Designing a minibinder for a Lachnospiraceae helix-turn-helix protein

The binder covers a mostly helical surface near the N-terminus of a helix-turn-helix domain-containing protein from Lachnospiraceae. Nonpolar side chains run along this surface, bordered by polar and charged ones. The 79-residue minibinder lays its second and third helices against it.

Target sequence: MDTDTAYQLSDTFIQTAESLSNPDALNELMGRVAYTFAEKVKEARMPVSTDDIIQNAIRFIQQNICEHITVKDVAEHVGFSRSYFSSYFKKSPGFSVNAFIMRCKMEEAKQLLKYTDKSVSIISSYLCFSSQSHFQTAFKKAYGITPLQYRKDSAQQ

Starting binder sequence: NRKKMKKLLEIAKKIKKMLENSKNEDVKKFAPYFEFIIDMMEESIDSGDGENIVILFFYAEAIKAFLFIIRRMLKKKKQ

In silico complex, binder last:
């Protein structure tokens, strides 16, 4: 559900109104506008648990993990301002959106190390790290061992 | 975005009062539709949905469409 849908609906109703001249038809159109937009608002705010907002954010991050992704990008996807979303997310899981993005990149790195023969350099570039050094530091911070050691350990299985 | 929602709510309330006080019976019948949207906007503000930019846009576009229909009704009446 996005803002383009709202513009498309209003444009459609305005075009319909341009073809009507009967007062009863215009009154009926008012009712259709009211009902249609009310349904869209209800869909946009259907009871969404904290889990659903967090799950939507998680899904977006996972689907875009190979891109340069920011807190602003995630906030826009779930329909919040950057500042509101940052506070909301921090309350629920107890860590920042940036920390969660890094966690997701580290989990994807493990999969690439385990199931592919891509070099550490290629994996770093694929996950949009600024350098291989930054990637290796982040991976070791997250898991206590280097990416190469992780690959070796996984190969023994 | 909460501030923008409250400003939109004030505009909708002013338009509703204009419609209720109109001597044009055809546009007076439009006032309940504004009351319906006003009630929804007030509920959205109270529930914290006032920060939801998508919901704000749906309310804004609904009001835009309402205003166009009102203007069309008034234009036809003058003819």
């Amino acid at each position: 559900m996005d803002t383009d849908t709202a513009y498309q609906l209003s444009d459609t109703f305005i075009q319909t109104a341009e073809s009507l001249s009967n007062p009863d038809a215009l009154n009926e159109l008012m009712g259709r506008v009211a009902y249609t937009f009310a349904e869209k608002v209800k869909e946009a705010r259907m009871p969404v648990s904290t889990d659903d907002i967090i799950q939507n954010a998680i899904r977006f991050i996972q689907q875009n993990i190979c891109e340069h992704i920011t807190v602003k990008d995630v906030a826009e996807h779930v329909g919040f301002s950057r500042s509101y979303f940052s506070s909301y997310f921090k309350k629920s899981p107890g860590f920042s959106v940036n920390a969660f993005i890094m966690r997701c990149k580290m989990e994807e790195a493990k999969q690439l190390l385990k199931y592919t023969d891509k070099s550490v350099s290629i994996i770093s570039s694929y996950l949009c790290f600024s350098s291989q050094s930054h990637f290796q530091t982040a991976f070791k911070k997250a898991y206590g061992i280097t990416p190469l050691q992780y690959r070796k350990d996984s190969a023994q299985q | 975005n909460r501030k923008k929602m409250k400003k939109l709510l004030e505009i909708a309330k002013k338009i509703k009062k204009m419609l209720e006080n109109s001597k044009n019976e055809d546009v007076k019948k439009f006032a309940p539709y504004f009351e319906f949207i006003i009630d929804m906007m007030e509920e959205s503000i109270d529930s914290g949905d006032g920060e939801n930019i998508v919901i704000l846009f749906f309310y804004a576009e609904a009001i835009k469409a309402f205003l166009f229909i009102i203007r069309r009704m008034l234009k036809k009446k003058k003819q």

Every structure and binding outcome here is a prediction from a modelled interface, not a measurement. Each trial modifies the best design so far and is compared with it. Replacements are always in the binder, and residues belong to the binder unless labelled as the target's.

1. Q: Tyr33 hydrogen-bonds to target Asn27, Glu43 pairs with target Arg45, Ser44 grazes target Val41, and Phe58 lies against target Ala6, Phe37 and Lys40. If Y33R/E43D/S44L/F58Y were made, would you predict a stronger or weaker binder? A: Much weaker, as modelled. Asp43 keeps the salt bridge, Leu44 meets target Arg45, and Tyr58 hydrogen-bonds to the backbone of target Asp2. Arg33 bonds only to the backbone of target Asn27. Trading a ring for a charge beside target Met30 may be the cost.

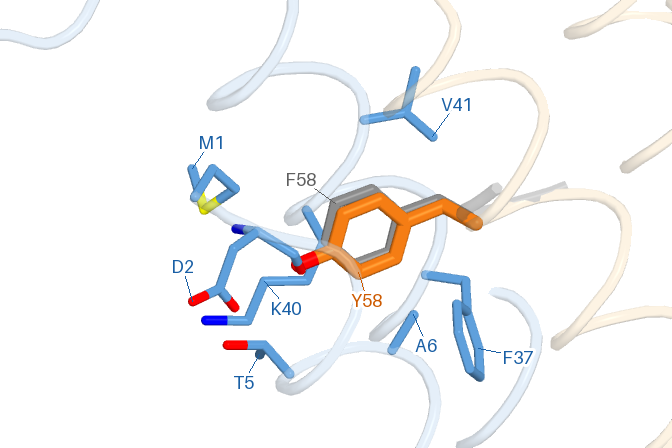
F58Y, with the old side chain gray, the new one orange, and target residues including Asp2, Phe37 and Lys40 blue. These views use one predicted model apiece and draw its polar contacts as dashes; the discussion ignores those that don't recur across predictions.

2. Q: Lys29 skims target Asn27, Phe36 and Met40 flank target Ala38, and Phe68 covers target Ile14, Ala17 and Glu18. Is K29D/F36W/M40V/F68N expected to improve binding? A: No, predicted binding is far worse. The variant cannot be placed reliably, so its contacts are unknown. Reshaping three nonpolar contact residues at once may spoil the fit.

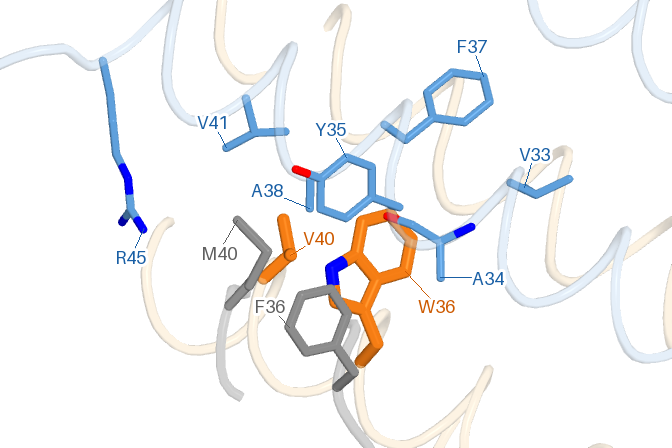
F36W/M40V overlaid on the earlier pose, near target Ala34, Ala38 and Val41.

3. Q: Met40 touches target Ala38 and Val41, Ile53 has no lasting contact, Phe58 meets target Phe37, and Glu61 hydrogen-bonds to target Ser10. Does M40P/I53E/F58Y/E61H show enhanced predicted affinity? A: No, comparable. His61 preserves the glutamate's contacts and Tyr58 bonds to the backbone of target Asp2, while Pro40 hardly reaches the target. Proline usually strains a helix, so gains and losses may cancel.

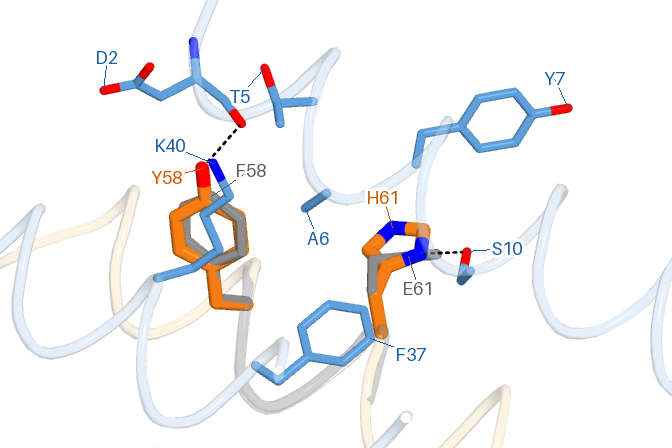
F58Y/E61H beside target Asp2, Ala6, Ser10 and Phe37.

4. Q: Lys3 lies outside the interface, while Phe30, Tyr33 and Met40 line helix 2, meeting target Leu26, Asn27 and Val41 respectively. Is K3E/F30L/Y33G/M40P predicted to bind better, worse or the same? A: Far worse. Leu30 misses target Leu26, Gly33 loses the hydrogen bonds, and Glu43 loses its salt bridge. Removing both rings probably uncovers nonpolar surface, and glycine and proline may loosen the helix.

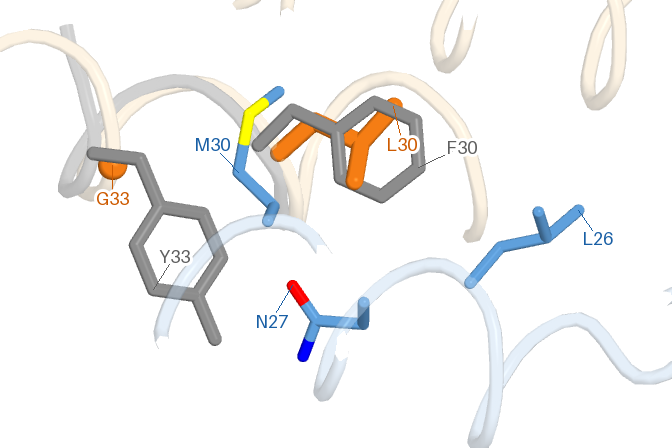
F30L/Y33G beside target Leu26, Asn27 and Met30.

5. Q: On helix 3, Phe58 sits among target Ala6, Phe37 and Lys40, and Lys76 touches target Pro23. Would you expect F58Y/K76V to give a stronger or weaker binder? A: Stronger, by prediction, and both replacements are carried forward. Tyr58 keeps those neighbours and hydrogen-bonds to the backbone of target Asp2, while Val76 meets target Ser21. The added hydroxyl, the compact valine or both could be responsible.

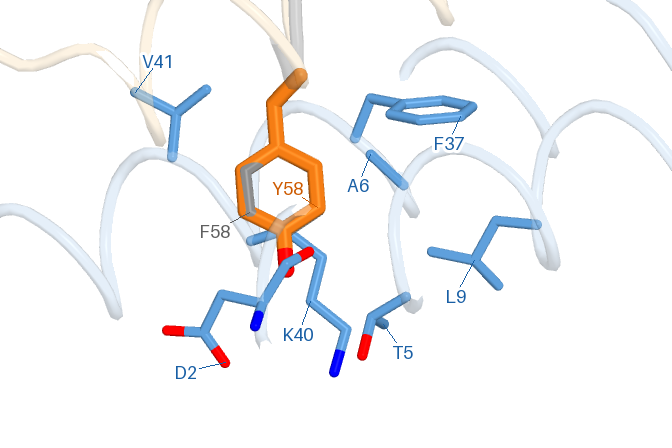
F58Y among target Asp2, Ala6, Phe37 and Lys40.

6. Q: Asp26 grazes target Pro23, Phe30 covers target Leu26, Asn27 and Met30, and Phe36 and Phe66 share target Ala34. Does D26V/F30V/F36Y/F66Y improve modelled binding? A: No, it falls sharply. Tyr36 adds hydrogen bonds to the backbone of target Ala142 and Tyr143, and Tyr66 keeps its partners. However, Val26 has no stable contact and Val30 reaches only target Met30. Lost bulk at position 30 may outweigh the new bonds.

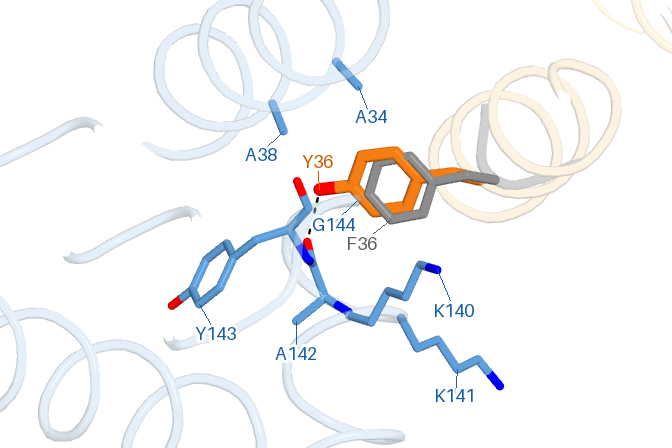
F36Y near target Ala34, Ala38, Ala142 and Tyr143.

7. Q: Tyr33 bonds to target Asn27, Ile55 rests on target Val41 and Ala44, Lys64 brushes target Ile14, and Phe66 covers target Met30, Val33 and Ala34. Does Y33L/I55D/K64Q/F66R show enhanced computed affinity? A: No, greatly diminished. No dependable bound arrangement emerges. Charges at positions 55 and 66 would face largely nonpolar surface, a plausible penalty because they must shed water to fit there.

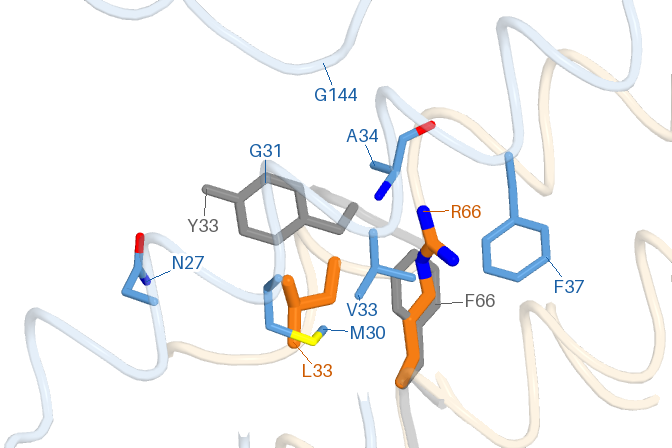
Y33L/F66R overlaid on the earlier pose, near target Asn27, Met30 and Val33.

8. Q: Met40 lies against target Ala38 and Val41, and Phe66 against target Met30, Val33 and Ala34. Is M40D/F66M better, worse or the same for predicted binding? A: About the same. Asp40 makes only glancing contact, Met66 retains target Met30 and Val33, and Ile37 picks up target Ala34. Methionine seems hydrophobic enough to stand in for the ring, and position 40 appears forgiving.

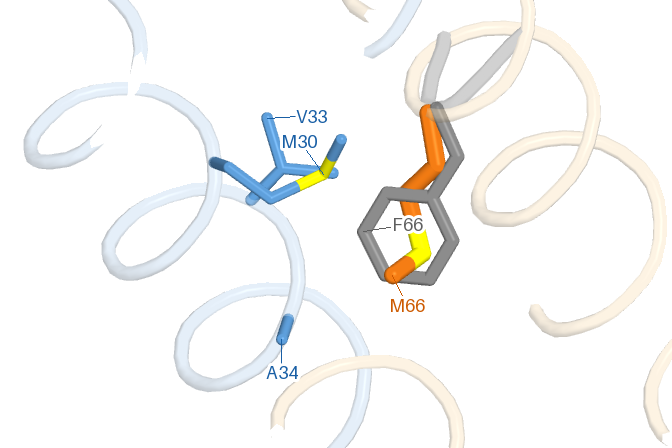
F66M against target Met30, Val33 and Ala34.

9. Q: Phe34 skims target Met30, Met40 touches target Ala38 and Val41, Glu43 now lacks a stable partner, and Asp49, in a loop, pairs with target Arg45. Is F34V/M40K/E43K/D49I expected to bind better? A: No, predicted binding stays about level. Ile49 loses the salt bridge and Lys40 only grazes target Ala38, while Ile37 gains target Ala34. The lost contacts may be peripheral enough to spare.

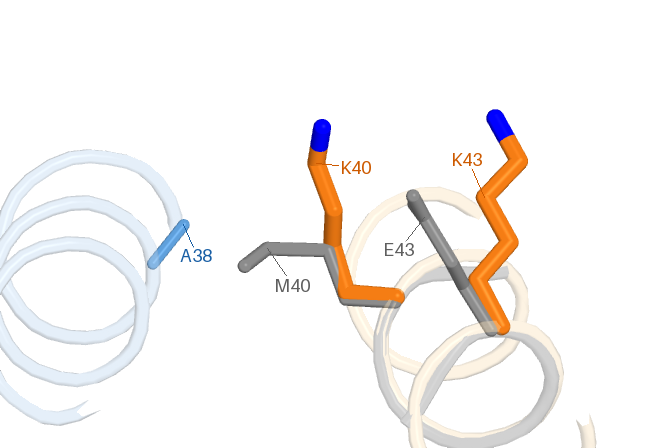
M40K/E43K with target Ala38.

10. Q: Lys29 brushes target Asn27, Tyr33 hydrogen-bonds to it, Ala65 meets target Val33, and Val76 meets target Ser21. Does K29H/Y33M/A65T/V76I show enhanced predicted affinity? A: No, diminished. Thr65 adds target Phe13 and Ile76 adds target Pro23, but Met33 loses the hydrogen bond. The missing tyrosine, or a polar, branched threonine in a snug nonpolar spot, could explain the decline.

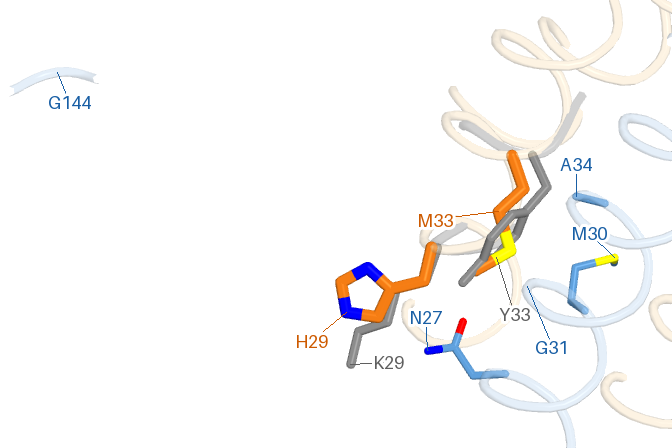
Y33M/K29H near target Asn27, Met30 and Gly31.

11. Q: Asp39 makes no lasting contact, while Phe68 spans target Ile14, Ala17 and Glu18. If D39I/F68I were made, would you predict a stronger or weaker binder? A: Weaker, as modelled. Ile68 touches only target Ile14, and Arg72 loses its bond to the backbone of target Ala17. A broad ring may suit this spot better than a branched chain, though D39I could also contribute.

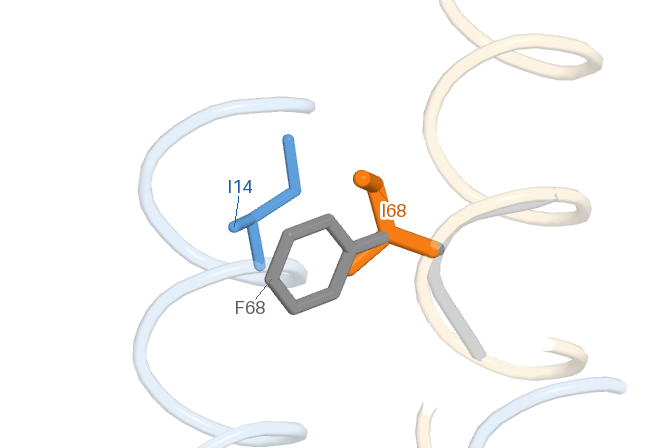
F68I beside target Ile14.

12. Q: Phe34 grazes target Met30, Phe36 lies between target Ala34, Ala38 and residues 141–144, Asp49 pairs with target Arg45, and Tyr59 covers target Val41. Does F34L/F36A/D49Y/Y59D improve computed binding? A: No, it is far worse. The model gives no trustworthy placement. Stripping the ring from position 36 and putting a charge beside target Val41 are both plausible causes.

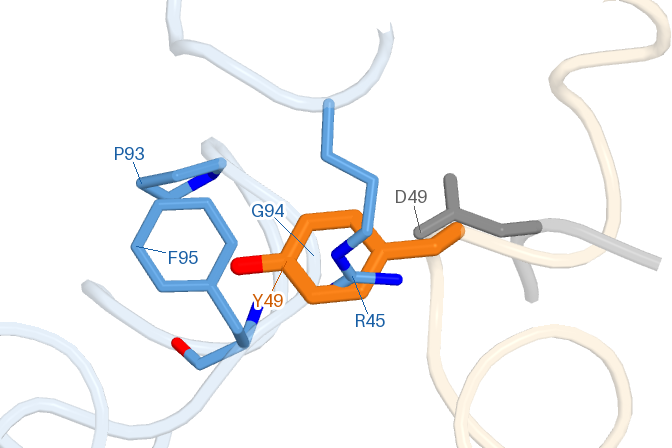
D49Y overlaid on the earlier pose, near target Arg45, Pro93, Gly94 and Phe95.

13. Q: Glu43 has no stable partner, Phe66 covers target Met30, Val33 and Ala34, Phe68 spans target Ile14, Ala17 and Glu18, and Met73 meets target Pro23 and Leu26. Does E43D/F66Y/F68W/M73F show enhanced predicted affinity? A: Yes, enhanced, and all four replacements are carried forward. Asp43 forms a salt bridge with target Arg45, Tyr66 and Phe73 keep the old partners, and Trp68 rests on target Ile14 alone. Lys64, Ile70 and Lys77 gain contacts, although Phe30 loses some and Tyr58 loses its hydrogen bond. Larger rings may seat helix 3 more snugly, but no single replacement can be credited.

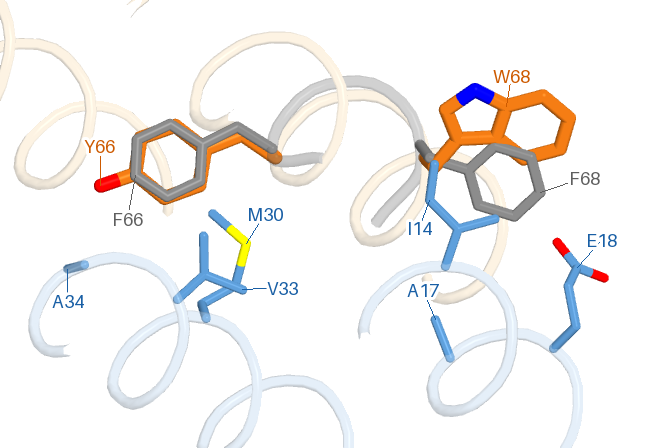
F66Y/F68W near target Ile14, Met30, Val33 and Ala34.

14. Q: Glu61 hydrogen-bonds to target Ser10, and Arg72 to target Ser21 and the backbone of target Ala17, Glu18 and Leu20. Is E61H/R72K predicted to bind better, worse or the same? A: About the same. His61 reproduces the glutamate's contacts, and Lys72 still bonds to target Glu18 and Leu20. Both apparently preserve enough reach and hydrogen-bonding ability.

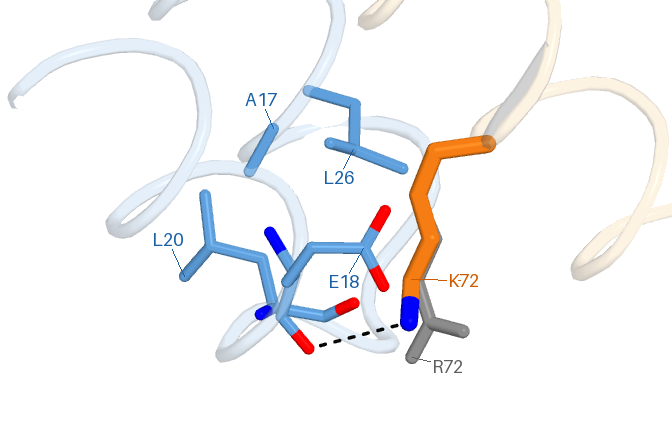
R72K beside target Ala17, Glu18, Leu20 and Leu26.

15. Q: Phe36 covers target Ala34 and Ala38, Asp49 pairs with target Arg45, Glu61 reaches target Ala6, Tyr7, Ser10 and Phe37, and Arg71 has no lasting contact. Would you expect F36K/D49H/E61D/R71W to be stronger or weaker? A: Weaker, by prediction. The binder shifts, Lys36 leaves the surface, His49 lacks the salt bridge, and Asp61 loses the hydrogen bond to target Ser10. Aspartate may be too short here, and lysine ill suited to the alanine patch.

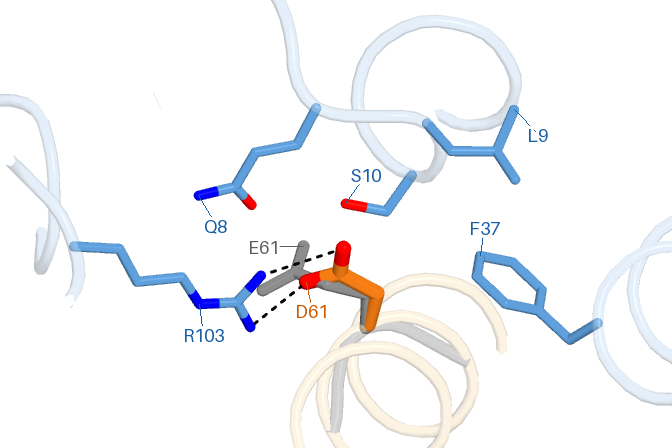
E61D near target Leu9, Ser10 and Phe37.

16. Q: Asp43 pairs with target Arg45, Glu61 bonds to target Ser10, Ala62 abuts target Phe37, and Arg72 grips the backbone around target Glu18. Does D43E/E61L/A62E/R72N improve modelled binding? A: No, it drops steeply. Glu43 loses the salt bridge and Asn72 the hydrogen bonds, while Leu61 keeps its neighbours. Glu62 presses a charge against target Phe37. That mismatch and the short reach of asparagine are likely contributors.

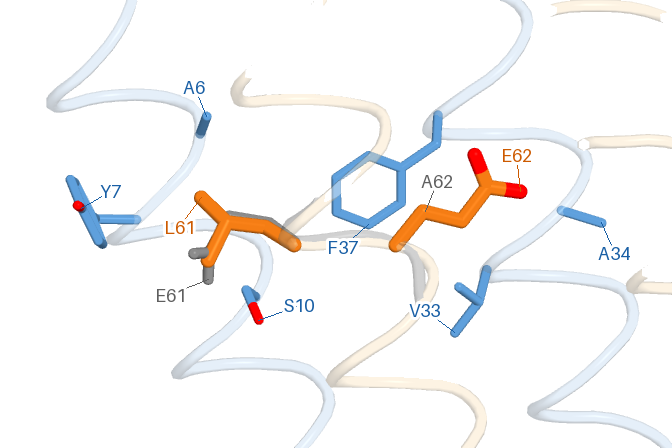
E61L/A62E near target Ala6, Tyr7, Ser10 and Phe37.

17. Q: Tyr33 now lies across target Met30, Gly31 and Ala34, and Glu61 bonds to target Ser10. Does Y33S/E61H show enhanced computed affinity? A: No, diminished. Ser33 reaches only target Met30, whereas His61 keeps the glutamate's contacts. Since E61H also appears in two neutral trials, the likelier cause is losing the ring that covers the target's small glycine and alanine.

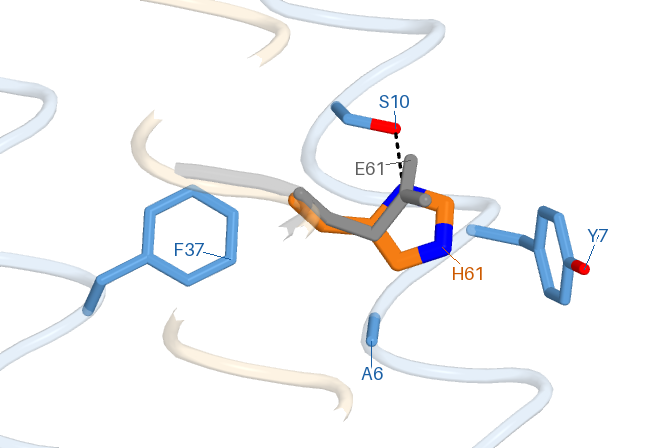
E61H among target Ala6, Tyr7, Ser10 and Phe37.

18. Q: Asp49 forms a salt bridge with target Arg45, and the methyl group of Ala65 meets target Val33. Is D49N/A65G better, worse or the same for predicted binding? A: Far worse. Asn49 touches the arginine without pairing charges, and Gly65 loses contact. Trial 9 tolerates losing that bridge, so suspicion falls on glycine, which may leave a gap and destabilize helix 3.

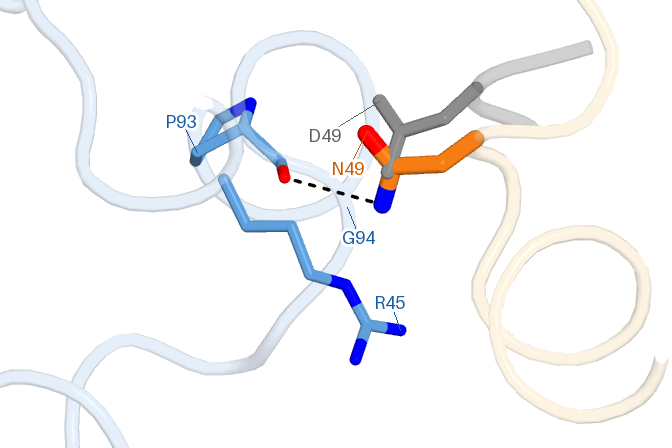
D49N near target Arg45, Pro93 and Gly94.

19. Q: Tyr33 covers target Met30, Gly31 and Ala34, Phe36 extends to target residues 141–144, Phe57 meets target Thr3 and Tyr7, and Phe73 meets target Pro23 and Leu26. If Y33S/F36Y/F57L/F73Q were made, would you predict a stronger or weaker binder? A: Weaker, as modelled. Leu57 adds target Ala6 and Gln73 bonds to the backbone of target Pro23, but Ser33 keeps only target Met30 and Tyr36 loses target residues 141–144. Reduced aromatic coverage probably outweighs the gains.

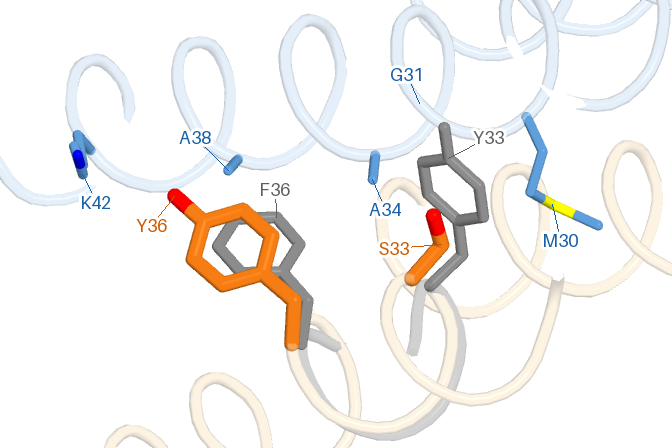
F36Y/Y33S near target Met30, Gly31, Ala34 and Ala38.

The best design overall comes from trial 13. It carries E43D/F58Y/F66Y/F68W/M73F/K76V, has a confidently modelled interface, and is predicted to bind better than the start.

Final binder sequence: NRKKMKKLLEIAKKIKKMLENSKNEDVKKFAPYFEFIIDMMEDSIDSGDGENIVILFYYAEAIKAYLWIIRRFLKVKKQ

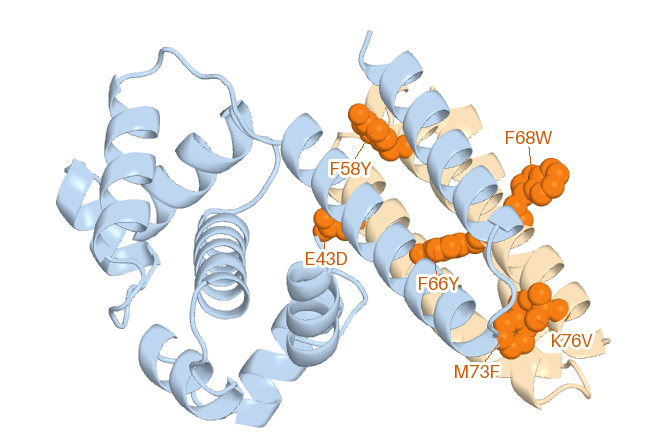
The final complex, with the target pale blue, the binder pale orange, and side chains that differ from the start as orange spheres.

The predictions favor a largely nonpolar face on helix 3, with aromatic rings at 58, 66, 68 and 73, aliphatic side chains at 55, 69 and 76, and small alanines at 62 and 65 against target Phe37 and Val33. On helix 2 they favor Phe30, Tyr33 and Phe36. Every trial that replaces Tyr33 fares worse, although always alongside other replacements.

Polar positions appear to need reach: glutamate or histidine at 61 for target Ser10, and arginine or lysine at 72 for the backbone around target Glu18. Aspartates at 43 and 49 complement target Arg45, though this edge, including position 40, tolerates change. The predictions argue against charges at 55, 59, 62 and 66, glycine within the contacting helices, and shrinking the rings of helix 2.